# What Does a Basic Helical Surface Ask of a Nanobody?

## The target and its site

What are we trying to hold? The target is the BetR N-terminal domain-containing protein from Microbacterium, annotated as a transcription regulator; the chain shown may be one domain of it. The binder is a nanobody, a single antibody domain that makes contact mainly through three loops, CDR1, CDR2 and CDR3. Structures and effects here are all computed from modelled interfaces; none was measured in an experiment.

Target sequence: MQTEAYGFHMNTTIEVATRIKAAIETAERTPTWVGRKAAIALTTLNRKLDGGADFTVGEVHRIAVALRVPTASLLPDDFFEQAVA

Starting nanobody: QVQLQESGGGLVQPGGSLRLSCAASGRISSDDDMSWFRQAPGKEREFVATAHWSNGLIFYADSVQGRFTVSRDNAKNTVYLQMNSLKPEDTAVYYCAIDRYSSRSDEPDYWGQGTQVTVSS

Predicted structure:
């Protein structure tokens, strides 16, 4: 499926960023700490948290590792829809 | 209390290799992480790599991915940074640091004194 640039990109980018921000807050950490632990430059991390670009899958995984949460908890639920047989 | 001592820095030609060591004295928990940072003159300190002890994962900054490798010798309480294919932009003072997972600080809890790496022809 090709990602539709205007609708899908905006919703997914915002939702992933929102989930990551919530996870950082729940862990009682900061973006500075997360960037260090996940090997993401702080300027890049802040820009993506503000919705300026998508996180890569690798970045989401590294953030989840740093925060000790399941990677799936940082992704929209529709990423896990099964194909209909 | 933990004290960190870096070694292995020096002058090397572009394309060369160096191996840095970080020896820790004191107790390191399996929940703690060890990281490498570097700081070039006039620049902010930047992250290089982190080793997550609890799960064995190591993450690298994009600028060194594929060229630098972190390893550990638990018997010597020492972490290594193998730097290959060095470039002039790798010139910096390299620091190791320890993050206590239980610490809520934005800063690493312990820092080494640093070792100079210079990549120049």
């Amino acid at each position: 499926m090709q990602t539709e640039a205007y609708g899908f990109h905006m919703n997914t980018t915002i939702e992933v960023a929102t989930r990551i921000k919530a996870a950082i807050e729940t862990a009682e950490r900061t973006p500075t700490w997360v960037g260090r632990k996940a090997a993401i430059a702080l300027t890049t991390l802040n820009r993506k948290l503000d919705g300026g670009a998508d996180f890569t899958v690798g970045e989401v995984h590294r953030i989840a590792v740093a925060l000790r949460v399941p990677t799936a908890s940082l992704l929209p639920d529709d990423f896990f829809e099964q194909a209909v047989a | 209390q933990v004290q960190l001592q870096e070694s292995g820095g020096g002058l090397v030609q572009p394309g060369g290799s160096l191996r840095l060591s970080c020896a820790a004295s004191g107790r390191i928990s399996s929940d703690d992480d060890m990281s490498w940072f570097r700081q070039a003159p006039g620049k902010e300190r930047e992250f290089v790599a982190t080793a997550h002890w609890s799960n064995g994962l190591i993450f690298y900054a994009d600028s060194v991915q594929g060229r630098f490798t972190v390893s550990r010798d638990n018997a010597k309480n020492t972490v290594y940074l193998q730097m290959n294919s060095l470039k002039p932009e790798d010139t910096a003072v390299y620091y190791c640091a320890i993050d206590r997972y239980s610490s809520r600080s934005d800063e690493p809890d312990y820092w080494g004194q640093g070792t100079q790496v210079t990549v120049s022809s």

Numbering simply counts along each chain shown, so it will not match standard antibody schemes.

What does the site look like? It combines helical residues (Ala27, Thr32, Trp33, Arg36, Lys37, Ala38, His61, Arg62, Val65, Ala66, Leu67) with loop residues (Glu28, Arg29, Thr30, Ala39, Arg68). Much of it is positively charged, with small greasy patches between. In the starting model, binder Asp31, Asp33 and Asp99 pair with target Arg68, Lys37 and Arg36, while binder Phe59 lies against Ala38, Arg62 and Val65. The starting nanobody is our first running best.

## The Phe59 patch, the CDR3 loop and position 52

What happens if CDR2 gains an acid and CDR3 gains a base? The candidate is p.Phe59Glu/p.Ser103Arg.

Result: the pair is computed to be strongly unfavorable, and the running best stays. Phe59 had covered target Ala38, Arg62 and Val65, and the backbone of Ser103 had hydrogen-bonded to target Arg29. Neither new side chain is placed reliably. Perhaps a charged Glu suits the greasy part of that patch poorly, but the two replacements are not separated.

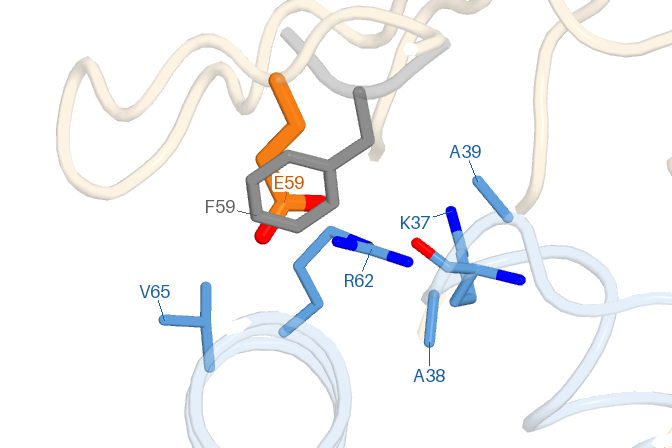
Close-up of p.Phe59Glu, with the old side chain gray, the new one orange, and target Lys37, Ala38, Ala39, Arg62 and Val65 blue. Here and below, any dashes link polar atoms that lie close in one sampled model; the text goes by what most predictions agree on, which may be fewer bonds.

Binder Arg104, in CDR3, sits beside a target residue of the same charge, Arg29. Would an aromatic ring do better? The candidate is p.Arg104Phe.

Result: the replacement is expected to reduce affinity, and it is not kept. Arg104 had rested on Arg29 despite the like charge, whereas the position of Phe104 is uncertain. Relieving a repulsion might have been expected to help, so the contacts do not explain this result.

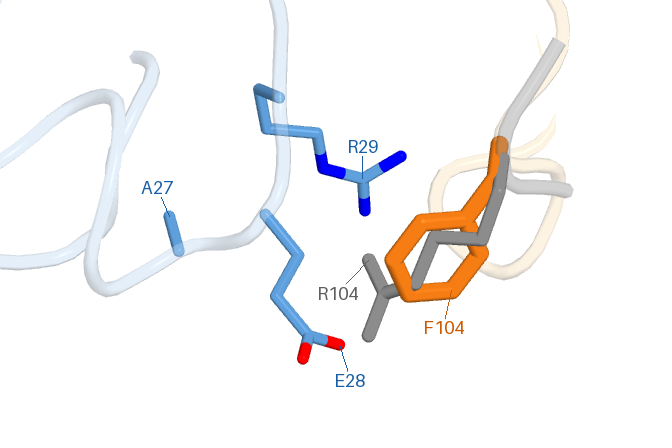
Close-up of p.Arg104Phe with target Ala27, Glu28 and Arg29.

In CDR2, binder His52 reaches target Lys37. Should a polar ring give way to a greasy one? The candidate is p.His52Phe.

Result: computed binding goes up, and this design becomes the running best. His52 had hydrogen-bonded to the backbone of Lys37 and lain against that residue. Phe52 gives up the hydrogen bond but covers Lys37, Val65 and Ala66, although binder Tyr101 loses its contact with Trp33. The likely gain is greasy surface meeting greasy surface.

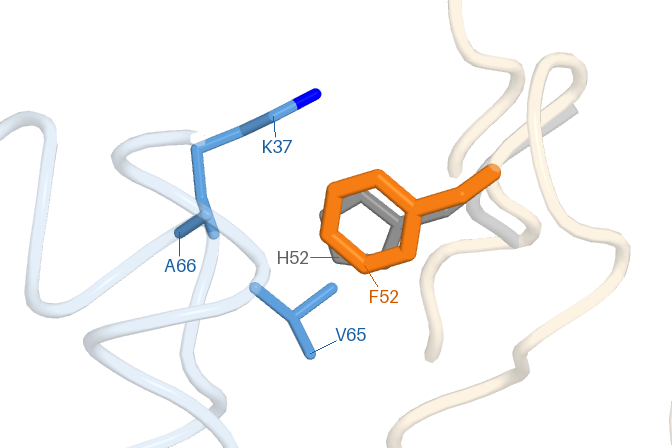
Close-up of p.His52Phe with target Lys37, Val65 and Ala66.

## The CDR1 aspartates and the Arg104 corner

Two CDR1 acids face target bases. Can they lose their charge? The candidate is p.Asp31Asn/p.Asp33Pro.

Result: the pair is predicted to diminish binding by a wide margin, so the running best stands. Asp31 had held target Arg68 through a salt bridge and a backbone hydrogen bond, and Asp33 had paired with and lain against Lys37. The model gives no dependable position for Asn31 or Pro33. Losing two negative charges opposite two positive ones is a probable reason, though the shares of each are unknown.

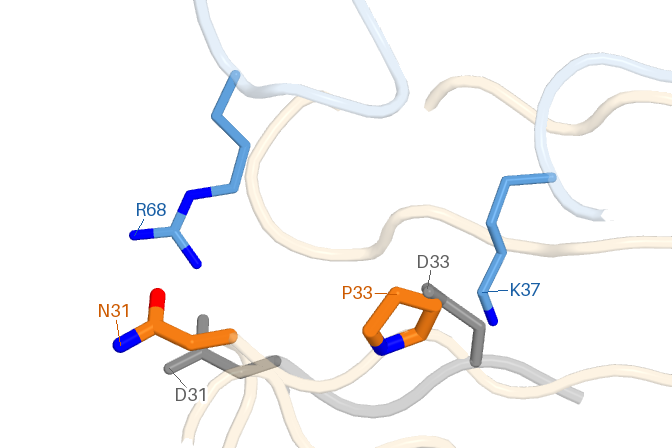
Close-up of p.Asp31Asn/p.Asp33Pro with target Lys37 and Arg68.

Back at CDR3, what if the base beside target Arg29 becomes an acid, while a nearby acid becomes greasy? The candidate is p.Arg104Glu/p.Glu107Ile.

Result: computed binding goes down, and neither replacement is carried forward. In the running best, Arg104 pairs with target Glu28 as well as lying against Arg29; Glu107 has only a marginal contact with Arg36. Both new side chains are poorly defined in the model. Glu104 would put like charge near Glu28, which may contribute, but the pair cannot be untangled.

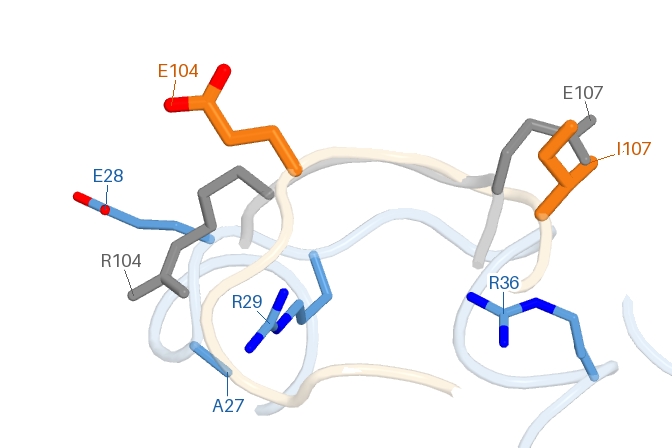
Close-up of p.Arg104Glu/p.Glu107Ile with target Ala27, Glu28, Arg29 and Arg36.

Does p.Arg104Phe fare differently now that Phe52 is in place? The same replacement is tried again, this time as a candidate built on the new running best.

Result: it is again computed to be unfavorable, and Arg104 remains. This time Phe104 has a clear position, against target Glu28 and Arg29, and binder Asp99 gains contact with Lys37. What disappears is the salt bridge between Arg104 and Glu28, and a neutral ring cannot replace it; that loss may outweigh the new contacts.

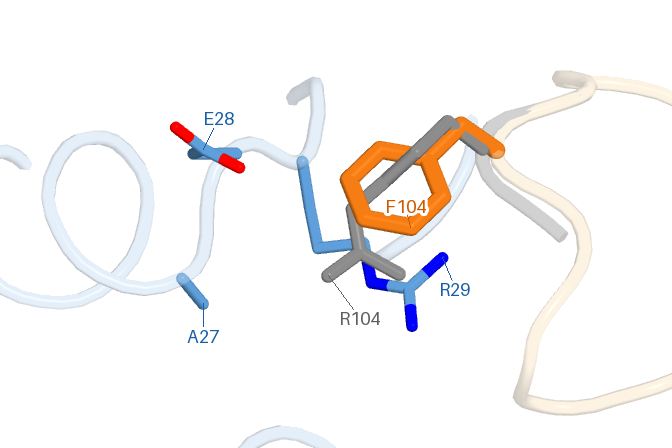
Close-up of p.Arg104Phe, tried in the Phe52 design, with target Ala27, Glu28 and Arg29.

## The His61 edge and the base of CDR3

Binder Leu57, in CDR2, meets only target Val65. Could a larger ring with a polar end do more? The candidate is p.Leu57Tyr/p.Ser105Gln, the second replacement lying in CDR3.

Result: the pair is predicted to boost binding and becomes the running best. Tyr57 keeps Val65 and adds His61, by both contact and a hydrogen bond. Position 105 changes little: Ser105 grazed Trp33 and Arg36, and Gln105 grazes Trp33 alone. The contacts point toward Tyr57, whose size and polarity suit this mixed spot, but no variant isolates it.

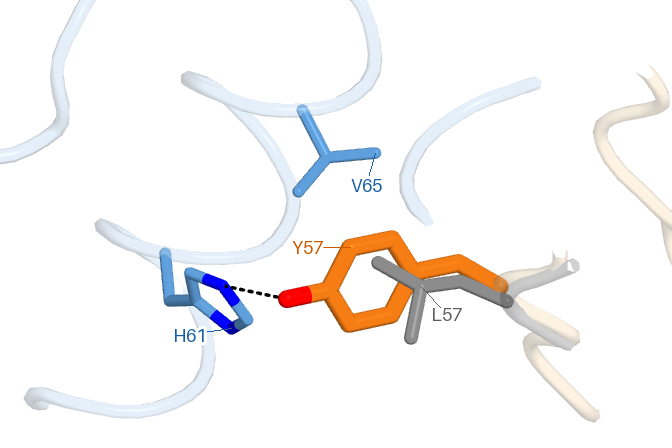
Close-up of p.Leu57Tyr with target His61 and Val65.

What if that tyrosine becomes a short acid, while a CDR3 proline becomes a bulky ring? The candidate is p.Tyr57Asp/p.Pro108Phe.

Result: computed binding goes down sharply, and the running best is unchanged. Tyr57 had covered His61 and Val65, and Pro108 had rested on Arg36. Neither Asp57 nor Phe108 is placed with confidence. A small charged group is a poor match for Val65, which may be part of the story; the effect of Phe108 cannot be separated.

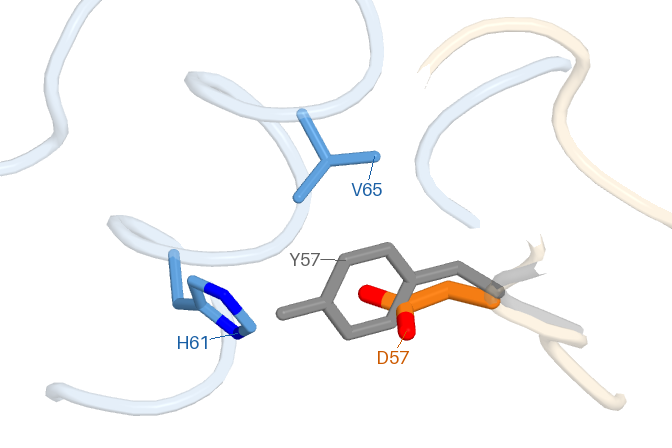
Close-up of p.Tyr57Asp, laid onto the earlier design's pose, with target His61 and Val65.

Binder Asp106 lies near target Thr30 in CDR3. Can its charge be reversed? The candidate is p.Asp106Arg.

Result: this single replacement is expected to reduce affinity greatly, and it is dropped. Asp106 had hydrogen-bonded to Thr30, touched Thr30 and Thr32, and offered its backbone to Arg36. Arg106 has no trustworthy position. A positive side chain near Arg36 probably meets repulsion.

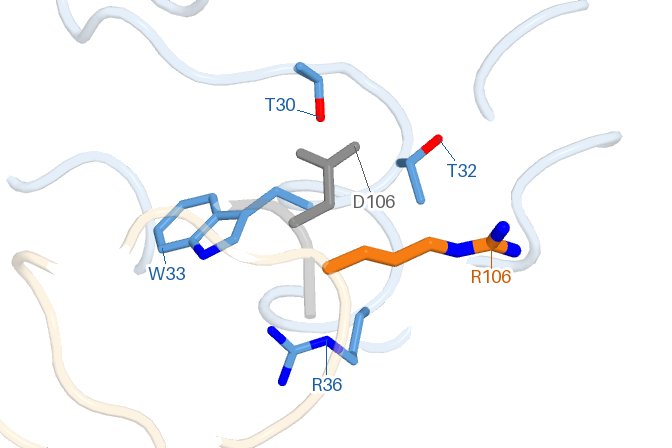
Close-up of p.Asp106Arg with target Thr30, Thr32, Trp33 and Arg36.

If acids suit this basic surface, why not add one where Pro108 touches Arg36? The candidate is p.Pro108Glu.

Result: it is computed to be unfavorable, and Pro108 stays. Yet Glu108 does form salt bridges with Arg36 and Lys37. Elsewhere, Asp99 loses its own salt bridge with Arg36, Arg104 leaves Arg29, and Asp106 leaves Thr32, while Asp99, Tyr101 and Gln105 pick up new hydrogen bonds. Perhaps the new acid competes with Asp99 for the same base rather than adding to it.

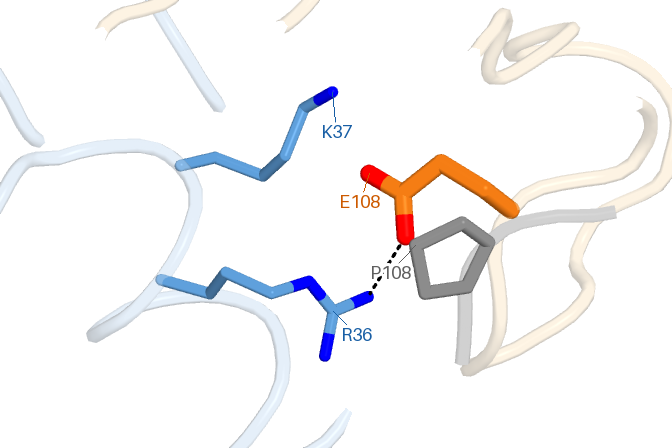
Close-up of p.Pro108Glu with target Arg36 and Lys37.

## Phe59 with Asp106, Asp31 with Arg104, and Thr50

Can a smaller greasy side chain replace Phe59 while Asp106 is trimmed to a neutral one? The candidate is p.Phe59Ile/p.Asp106Ser.

Result: the pair is predicted to diminish binding markedly, leaving the running best in place. Ile59 still meets Ala38 and Arg62 but loses Val65. Ser106 keeps the backbone hydrogen bond to Arg36 but loses every contact with Thr30 and Thr32. Asp33 gains a salt bridge with Arg68, evidently without making up the difference. Both new side chains are smaller and reach less of the target, a plausible joint cause.

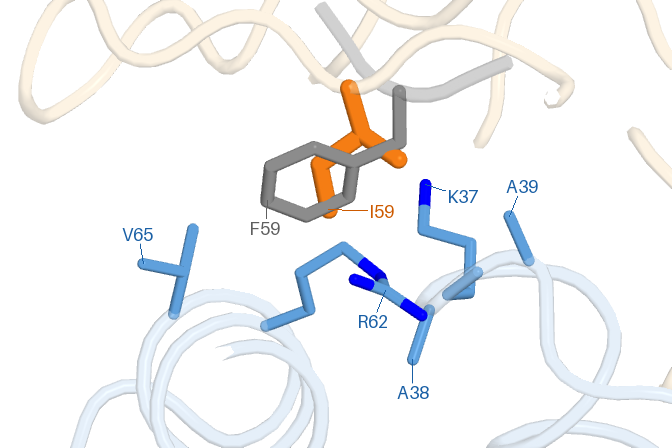
Close-up of p.Phe59Ile with target Lys37, Ala38, Ala39, Arg62 and Val65.

Could a large ring serve at position 31, with a greasy side chain at 104? The candidate is p.Asp31Trp/p.Arg104Leu.

Result: computed binding goes down by a large amount, and both original residues remain. Trp31 keeps the backbone hydrogen bond to Arg68 and lies against it, but the salt bridge is gone. Leu104 only skims Ala27, Glu28 and Arg29. Asp33 now pairs with Arg68, apparently not enough to compensate. Lost charge at position 31 is a reasonable suspect, with the share of Leu104 unresolved.

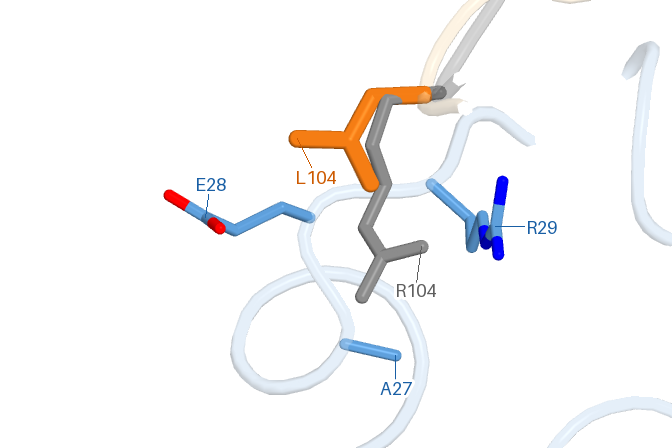
Close-up of p.Arg104Leu with target Ala27, Glu28 and Arg29.

Binder Thr50, in CDR2, just reaches target Lys37. Does a greasier side chain help? The candidate is p.Thr50Ile.

Result: computed binding is essentially unchanged, so the replacement is not adopted. Ile50 settles against Lys37, but Asp33 loses its own contact with the same residue. One gain and one loss at the same lysine may roughly cancel.

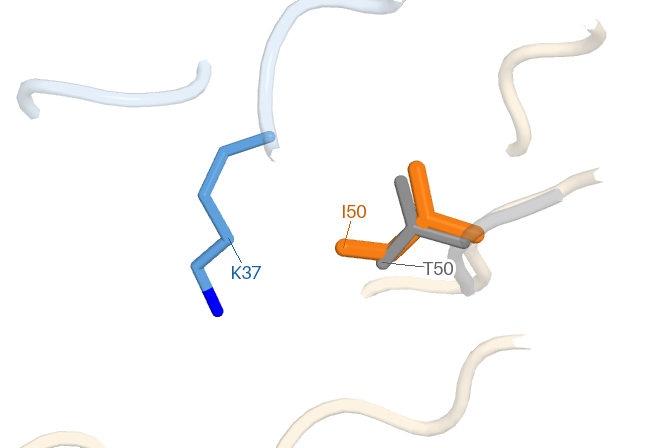
Close-up of p.Thr50Ile with target Lys37.

## Position 35 and the CDR2 contacts

Binder Ser35, at the end of CDR1, grazes target Arg36. What would an acid do here? The candidate is p.Ser35Glu/p.Ile58Val, the second replacement being a small trim in CDR2.

Result: the pair is computed to be favorable and becomes the running best. Glu35 forms salt bridges with Arg36 and Lys37, while position 58 has no lasting target contact before or after. Phe47 now touches Arg36, and Thr50 hydrogen-bonds to Lys37 and lies against it. In exchange, Asp31 loses its backbone hydrogen bond to Arg68, and Asp33 and Asp106 each lose a contact. Opposite charges meeting at position 35 offer a likely reason, though the pair was tried together.

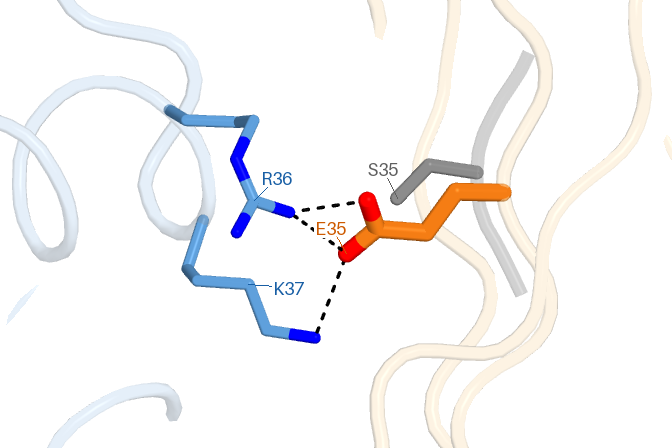
Close-up of p.Ser35Glu with target Arg36 and Lys37.

Is it the charge of Glu35 that matters, or just its size and polarity? The candidate is p.Glu35Gln, nearly the same shape but neutral.

Result: this replacement alone is expected to reduce affinity greatly, and Glu35 is retained. Gln35 still hydrogen-bonds to Arg36 and rests on it, but both salt bridges vanish. Ser30, Asp33 and Thr50 gain contacts, while Thr50 also loses its hydrogen bond to Lys37 and Tyr101 leaves Arg29. With size nearly constant, the lost negative charge is the natural suspect.

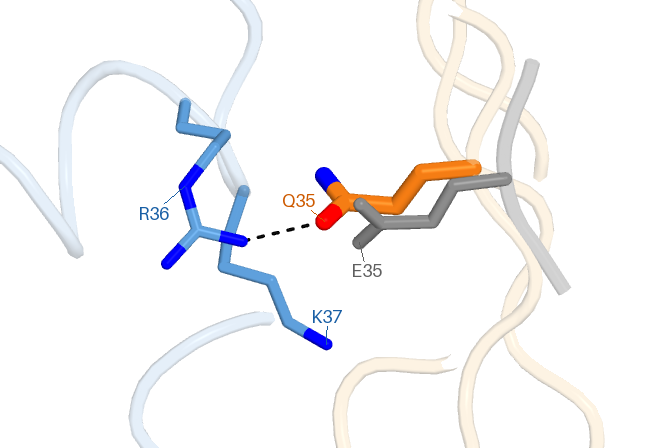
Close-up of p.Glu35Gln with target Arg36 and Lys37.

How much of Phe52 is needed? The candidate is p.Ser30Gly/p.Phe52Val, pairing a smaller greasy side chain in CDR2 with a trim in CDR1.

Result: the pair is computed to be strongly unfavorable, and the running best holds. Val52 keeps Val65 but no longer covers Lys37 or Ala66. Gly30 loses a slight contact with Arg68. Thr50 also lets go of Lys37, and Tyr57 loses its hydrogen bond to His61. Valine's smaller surface may well matter, though Gly30 could contribute.

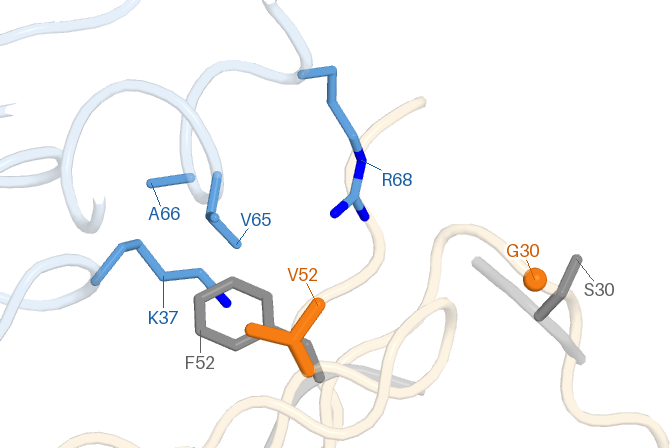
Close-up of p.Phe52Val/p.Ser30Gly with target Lys37, Val65, Ala66 and Arg68.

Can the hydroxyl group move from position 57 to position 59? The candidate is p.Tyr57Ser/p.Phe59Tyr.

Result: computed binding goes down, and the pair is rejected. Ser57 loses all steady contact with His61 and Val65, while Tyr59 keeps Phe59's contacts with Ala38, Arg62 and Val65. Arg104 gains Glu28 and the backbone of Ala27, and Tyr101 trades its contact with Arg29 for a hydrogen bond to the backbone of Leu67. The contacts suggest that the small Ser57 is the weaker half, without proving it.

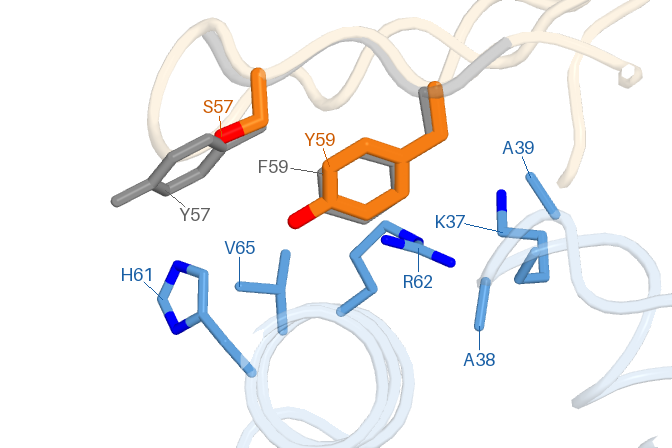
Close-up of p.Phe59Tyr/p.Tyr57Ser with target Lys37, Ala38, Ala39, His61, Arg62 and Val65.

## The design that stands

Which design is the overall best? It is the one carrying p.Ser35Glu, p.His52Phe, p.Leu57Tyr, p.Ile58Val and p.Ser105Gln. Its computed binding is far better than that of the starting nanobody, and its modelled interface is confident. Whether it binds in reality is unknown.

Final design: QVQLQESGGGLVQPGGSLRLSCAASGRISSDDDMEWFRQAPGKEREFVATAFWSNGYVFYADSVQGRFTVSRDNAKNTVYLQMNSLKPEDTAVYYCAIDRYSSRQDEPDYWGQGTQVTVSS

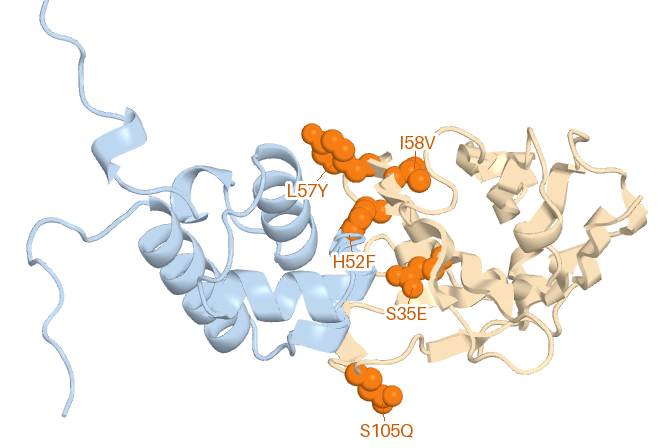
The whole final complex, with the target pale blue, the binder pale orange, and the side chains that differ from the start shown as orange spheres.

## What this target wants from a binder

Where should acids go? The predictions favor Glu at binder position 35, facing target Arg36 and Lys37; the neutral Gln, tested alone, is much worse. They also favor keeping Asp31 and Asp33 opposite Arg68 and Lys37, although those positions were changed only in pairs. Asp106 suits the Thr30 region, and Arg there is strongly disfavored. More acid is not always better: Glu108 forms salt bridges and still loses to Pro108.

Where should greasy and aromatic side chains go? Phe is favored over His at position 52, covering Lys37, Val65 and Ala66. Tyr57 appears to suit His61 and Val65, and Phe59 the patch of Ala38, Arg62 and Val65, but the evidence at both comes from paired replacements.

What should be avoided? The predictions caution against small or charged side chains in the CDR2 patch, and against giving up Arg104, for which Phe is worse in two backgrounds even though target Arg29 is close by. Position 50 tolerates Thr or Ile about equally.